Interviewer: The target is a putative transcriptional regulator from Vibrionaceae, with this sequence: MVSKLMFAMGKISLKTYADIGLYNQTLEYAASLPEALQFGDDVVYDFIKSQAVLSSQQDGYYLESINKIKFSSFEAFSQMRYESLIKTVLNLSCELLLENLESEINQ

The starting binder is: SRRRRRRRRRIEFPEIIAKAEKDDDFPDDVEEVALRMLDDDEDGPESPPFRDARDRLRWIIDYIRSAPKEILNGDNGDATFEEFLDVMFVLV

Predicted structure:
């Protein structure tokens, strides 16, 4: 509700609001599944790829790093590394979204 | 809390992406609420409903900043992806 109100008043950007909505939609999808998601699952990769905060030129490096590991021929040996990188990128995306949100509501 | 309730609608992941990319996902009641707050505005400082919403978002931001790092960091990182998403649900 609060973020929806701020978006309606023009105080937060569409990109920031869309990323907030992506969290809710992804949680709804995950709740529909019979088994818990793993960080290495394609749904988590697609969640990361869909975030506006990571699509900026500044953050393209991390998406490229994920892609290189994800499509590596050494999948069995890199599973722990891939999931660790996924967690790192999730933390980064969260921090970037919160920084943008804070900057936007303070203006 | 509403973040504990499970919706019954199944959403395919391509639908999630398409919905996030469009700006027509505007809730029906949001424009009406914004118009009421604009009617309450005075010449001068920010309106009280805006200041309250901004202050609430600042509290939520501080909460999330302490939580996601605890969930994903360290050798105690046994949190699931769903638990990570649930922390962020407070923004919705």
């Amino acid at each position: 509700m609060v973020s929806k109100l701020m978006f309606a008043m023009g105080k937060i950007s569409l990109k920031t609001y869309a990323d907030i909505g992506l969290y809710n939609q992804t949680l709804e999808y995950a709740a529909s599944l019979p088994e818990a998601l793993q960080f290495g699952d394609d749904v988590v990769y697609d969640f990361i790829k869909s975030q506006a905060v990571l699509s900026s030129q500044q953050d393209g490096y991390y998406l490229e790093s994920i892609n290189k590991i994800k499509f590596s021929s050494f999948e069995a040996f890199s599973q722990m590394r891939y999931e660790s990188l996924i967690k790192t990128v999730l933390n980064l995306s969260c921090e970037l979204l919160l920084e943008n949100l804070e900057s936007e509501i303070n203006q | 809390s509403r973040r504990r309730r499970r919706r019954r609608r199944r959403i395919e992941f391509p639908e999630i992406i398409a919905k996030a990319e469009k700006d027509d996902d505007f809730p029906d009641d949001v424009e009406e609420v914004a118009l009421r707050m604009l009617d309450d505005d005075e010449d001068g400082p920010e309106s009280p409903p805006f200041r309250d919403a901004r202050d609430r978002l600042r509290w939520i931001i501080d909460y999330i900043r302490s939580a996601p790092k605890e969930i994903l960091n360290g050798d105690n990182g046994d949190a699931t992806f769903e638990e990570f998403l649930d922390v962020m649900f407070v923004l919705v």

Designer: All structures and changes in binding here are computational predictions, not laboratory measurements.

Interviewer: What does F84L do in the binder's fourth helix?

Designer: It is computed to be favorable and becomes the running best. Phenylalanine lies against target Y23, L90 and C94, while leucine keeps only L90 and C94. Other contacts rearrange, with binder L57 reaching target L101 and binder K69 gaining a backbone hydrogen bond with target N91. The smaller hydrophobic side chain may let the helices settle better.

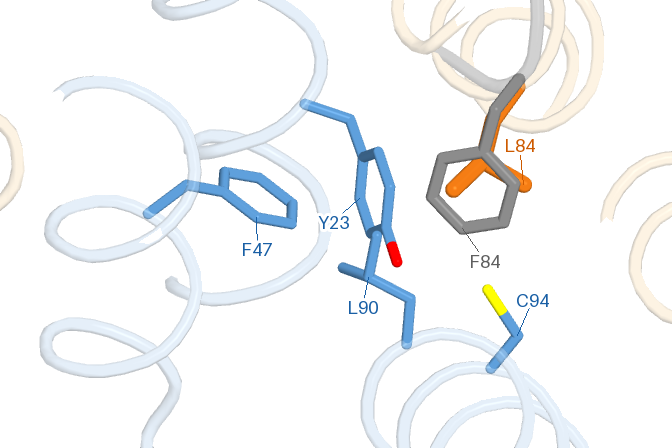
F84L beside target Y23, L90 and C94, with the old side chain gray, the new one orange and target residues blue. In every panel, a dashed line is a polar contact in that particular model; the discussion ignores those that don't recur across predictions.

Interviewer: And I16W, in the first helix?

Designer: That is computed to be neutral, so the running best stands. Isoleucine touches target L22 and Q25, whereas the bulkier tryptophan finds no lasting partner. Those contacts seem dispensable.

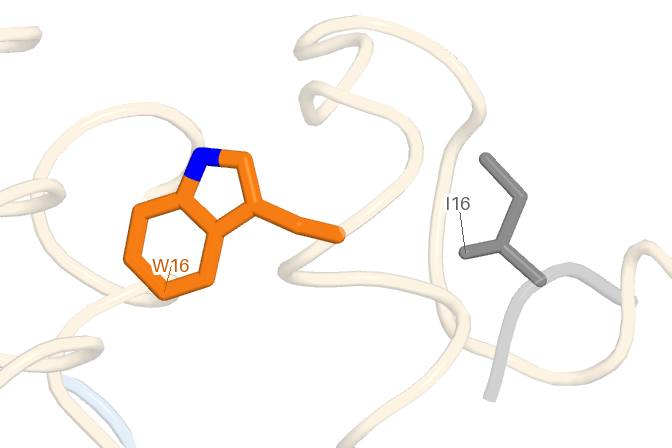
I16W, with the old binder laid onto the new pose and no target residue near enough to draw.

Interviewer: How does L38K fare in the second helix?

Designer: It too is computed to be neutral and is not kept. Leucine's contact with target M9 disappears, as does that between binder L85 and target F47. Lysine's charge is probably tolerated because it can stay in water.

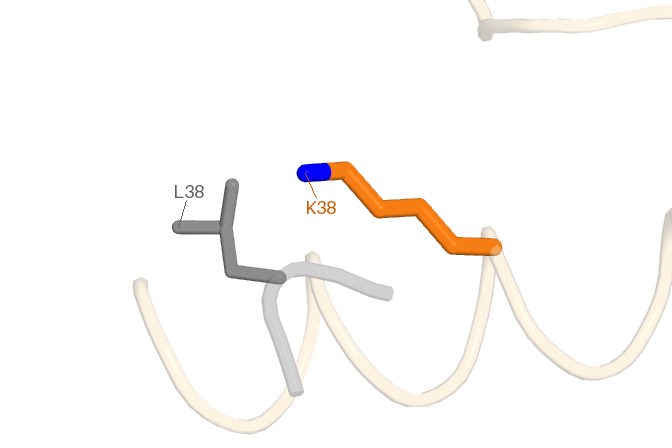
L38K, with the old binder laid onto the new pose and no target residue in drawing range.

Interviewer: What about L72R, in the third helix?

Designer: This candidate is computed to be strongly unfavorable. Leucine nestles among target F39, K87, L90 and N91, and with arginine no reliable binding arrangement emerges. A long, charged side chain plausibly suits the greasy F39 and L90 surface poorly.

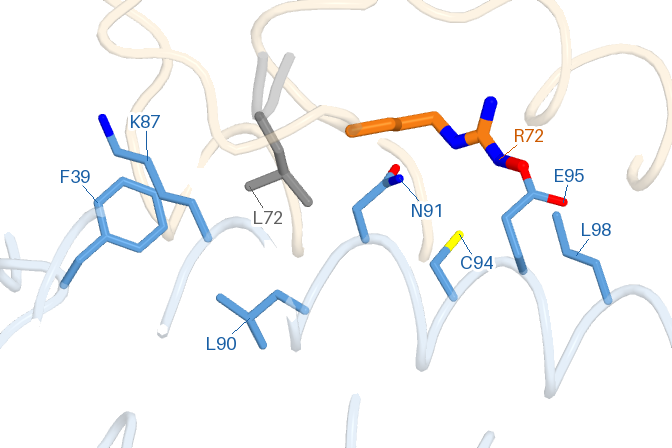
L72R among target F39, K87, L90 and N91.

Interviewer: What happens with F13L, in the first helix?

Designer: The replacement is computed to be neutral and is left behind. The ring rests on target T26, V43 and D46, while leucine holds no steady contact and the binder shifts. The contacts don't explain why that loss costs so little.

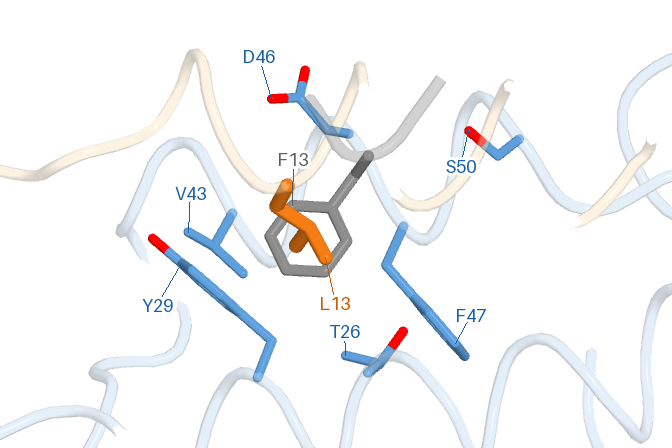
F13L near target T26, Y29, V43 and D46.

Interviewer: And F81P, in the fourth helix?

Designer: Proline there is computed to be unfavorable. Phenylalanine fills a largely hydrophobic pocket of target T26, L37, F39, V44, F47 and L90. Proline reaches only L37, Q38 and F39, and the binder moves. New contacts elsewhere apparently cannot make up for the underfilled pocket.

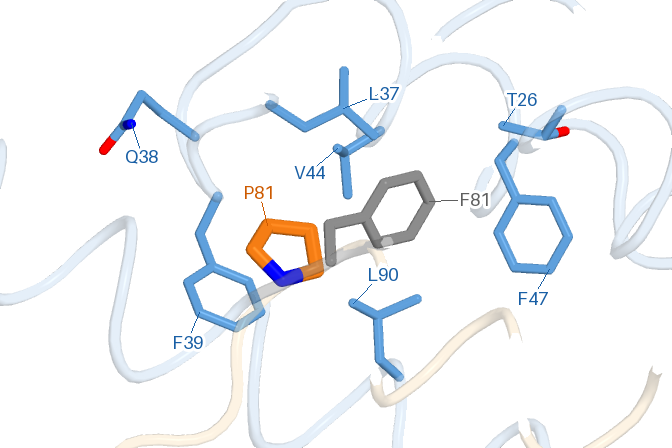
F81P with target T26, L37, F39, V44, F47 and L90.

Interviewer: How about F50V/R54I/L85I, across the third and fourth helices?

Designer: Together they are computed to be strongly unfavorable. Beforehand, binder F50 meets target M6, M9 and K11, binder R54 meets target M6 and I105, and binder L85 meets target Y23, T26, L27 and F47. Afterward the binder cannot be placed with confidence. All the new residues branch near the backbone, which may strain helices, but none can be blamed individually.

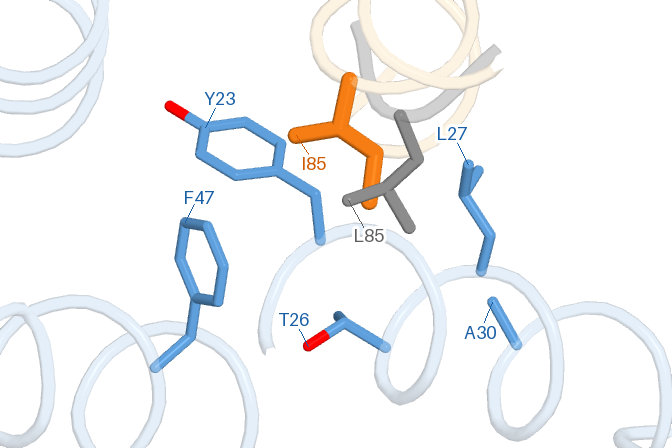
L85I beside target Y23, T26, L27 and F47.

Interviewer: What does R58Q do in the third helix?

Designer: It is computed to be favorable and joins F84L in the running best. Arginine leans on target I105 and hydrogen-bonds to N106. Glutamine keeps that bond and trades I105 for target E102, which it both touches and hydrogen-bonds to. A shorter amide, able to donate and accept bonds, seems well matched to this polar patch.

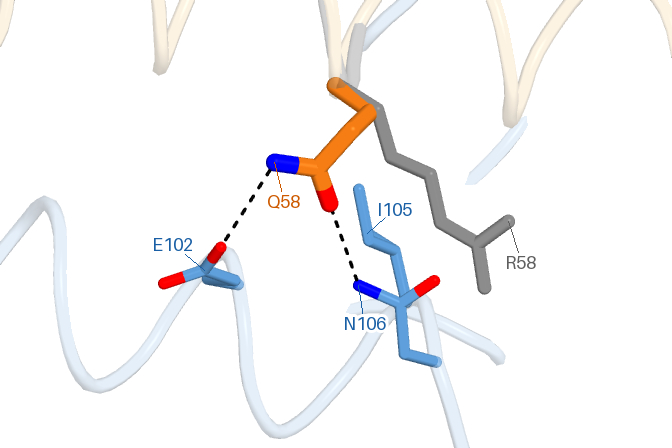
R58Q with target E102, I105 and N106.

Interviewer: And E82P, in the fourth helix?

Designer: The result is computed to be strongly unfavorable. Glutamate lies against target A30, A36 and L37 and hydrogen-bonds to the L37 backbone. With proline, no dependable complex is predicted. Its side chain cannot make that bond and may also distort the helix.

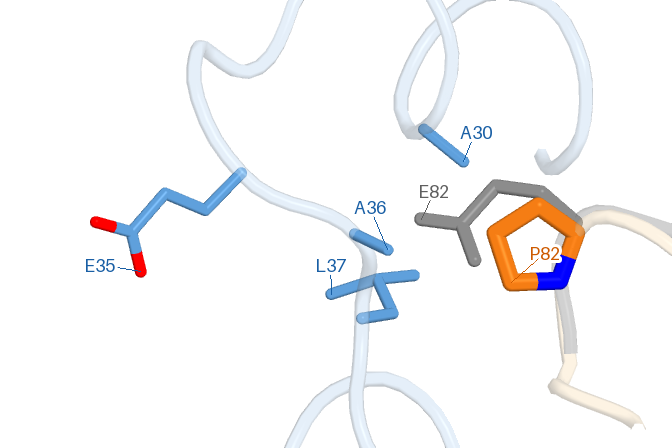
E82P near target A30, A36 and L37.

Interviewer: What comes of P49L/E82H/L84K, in the third and fourth helices?

Designer: This combination is computed to be strongly unfavorable. Binder L49 gains a contact with target L5 that proline lacked, but H82 loses glamutate's hold on the target, and the binder shifts. Binder K84 abandons target L90 and C94 to hydrogen-bond with N91. Either loss could matter, though the effects cannot be separated.

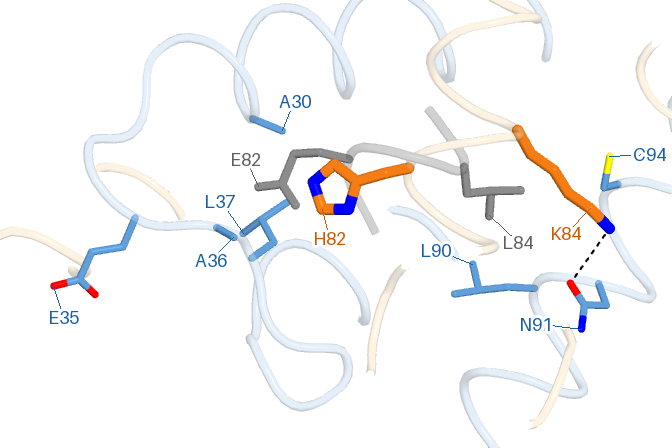
E82H/L84K with target A36, L37, L90, N91 and C94.

Interviewer: How does L72Y fare in the third helix?

Designer: Tyrosine is computed to be strongly unfavorable. It keeps target K87 and N91, even adding a hydrogen bond to N91, but loses F39 and L90. Taken with arginine, this suggests the site needs a compact hydrophobic side chain more than a polar bond.

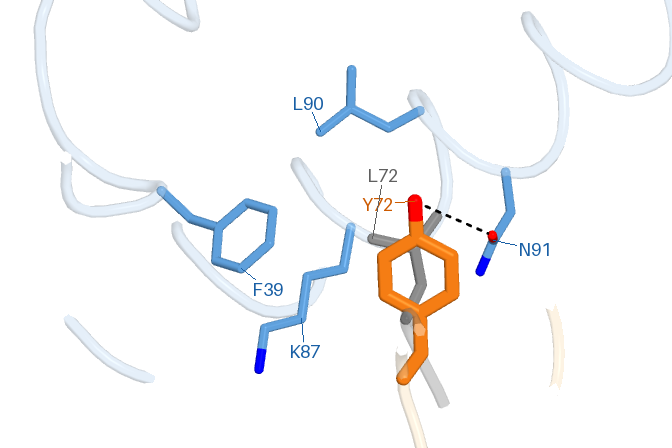
L72Y among target F39, K87, L90 and N91.

Interviewer: What about F81K, in the fourth helix?

Designer: It is computed to be strongly unfavorable, leaving no trustworthy pose. Lysine would bring a charge into the pocket around target F39, V44 and F47. Like proline, it lacks the broad nonpolar ring that appears to anchor this helix.

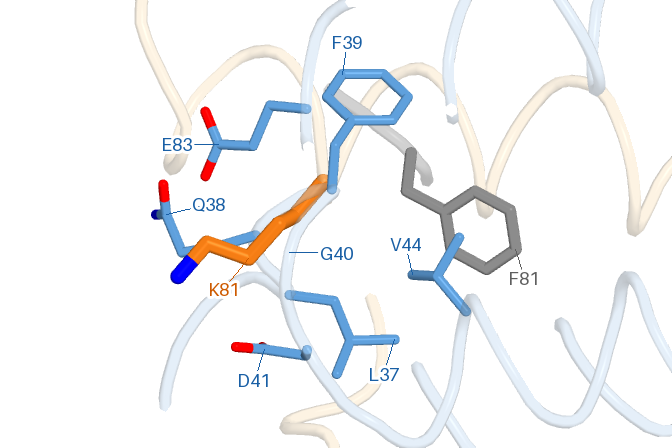
F81K laid onto the earlier design's pose, near target L37, F39 and V44.

Interviewer: And M88Y, further along that helix?

Designer: This replacement is computed to be strongly unfavorable. Methionine fits against target Y23, C94 and L98. Tyrosine loses L98, the binder moves, and third-helix contacts with target N91, C94 and L101 vanish. The rigid ring may act as a wedge where flexible methionine adapts.

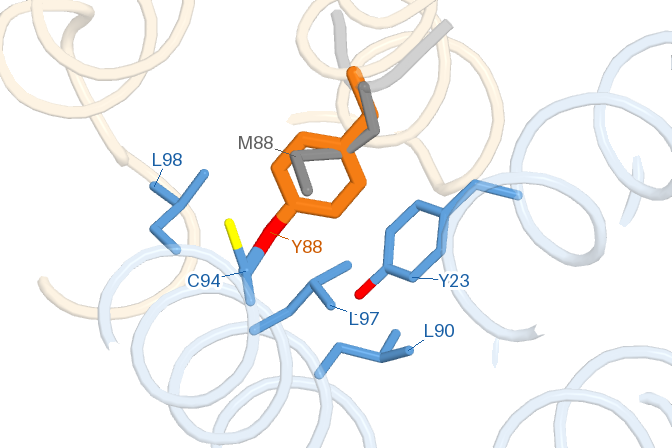
M88Y beside target Y23, C94 and L98.

Interviewer: What does A79G do, in the loop before the fourth helix?

Designer: Glycine is computed to be favorable and enters the running best. Both residues only graze target F39, and contacts elsewhere with target V2 and A30 are lost, so the contacts don't explain the gain. Extra backbone freedom is one possibility.

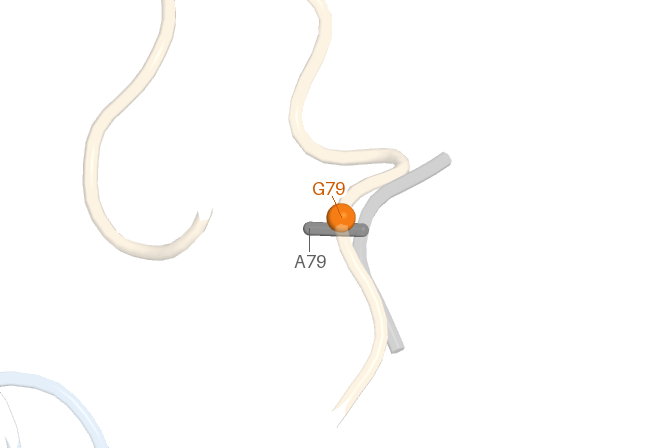
A79G, with no target residue close enough to draw.

Interviewer: How about R9T/F13L/E82I, in the opening loop and the first and fourth helices?

Designer: The set is computed to be strongly unfavorable. Binder T9 loses arginine's faint touch on target Y29, and position 13 has no steady partner before or after. Binder I82 touches target A30 instead of A36, losing the L37 backbone bond, and the pose changes. That bond is a plausible cause, given the other candidates altering E82, but it is not isolated here.

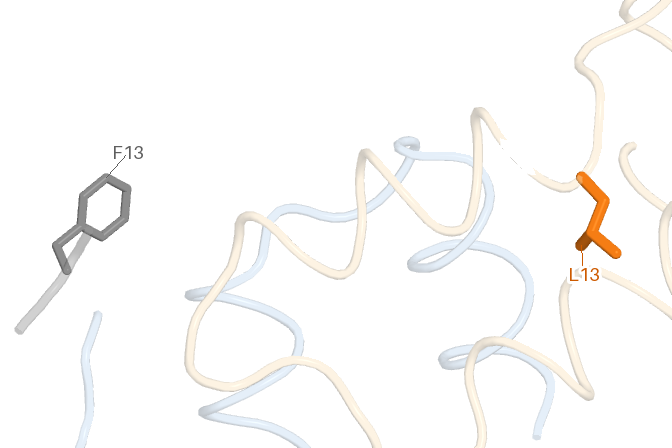
F13L, with the old binder laid onto the new pose and no target residue near enough to show.

Interviewer: And I16F/K69R/N73L, in the first and third helices?

Designer: This candidate is computed to be favorable and becomes the running best. Binder F16 rests on target E28 and Y29, where isoleucine touched Q25. Binder R69 keeps the backbone bond with target N91 and adds a salt bridge to E95. Binder L73 lies against target K87 and N91, where asparagine only brushed N91. Any of these may contribute.

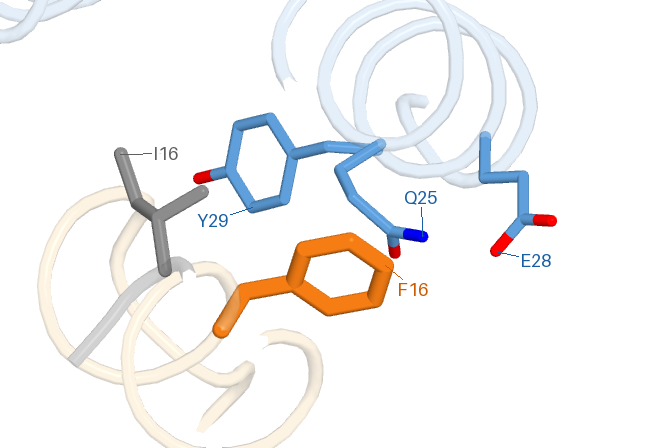
I16F near target Q25, E28 and Y29, with the old binder laid onto the new pose.

Interviewer: Which design is best overall?

Designer: The one carrying I16F/R58Q/K69R/N73L/A79G/F84L, computed to be far more favorable than the start, with a confidently predicted interface: SRRRRRRRRRIEFPEFIAKAEKDDDFPDDVEEVALRMLDDDEDGPESPPFRDARDRLQWIIDYIRSAPREILLGDNGDGTFEELLDVMFVLV

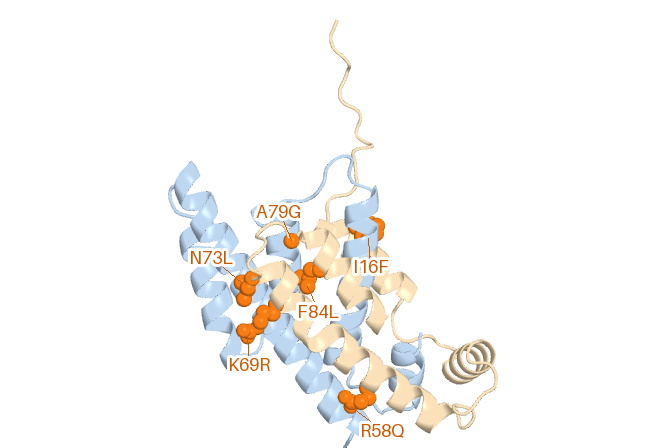
The final complex, with the target pale blue, the binder pale orange and side chains that differ from the start as orange spheres.

Interviewer: So what does this target want from a binder?

Designer: The predictions favor closely fitted hydrophobic side chains on the binder's third and fourth helices: phenylalanine at 81 in the pocket around target F39, leucines at 72 and 84 against target L90, and flexible methionine at 88 by target Y23 and C94. Around them, they favor glutamate at 82 bonding to the target L37 backbone, glutamine at 58 facing target E102 and N106, and glycine at 79. Binder F16, R69 and L73 are supported only as a group, while positions 13 and 38 look more forgiving. The predictions argue against charge at 72 or 81, tyrosine at 72 or 88, and proline at 81 or 82.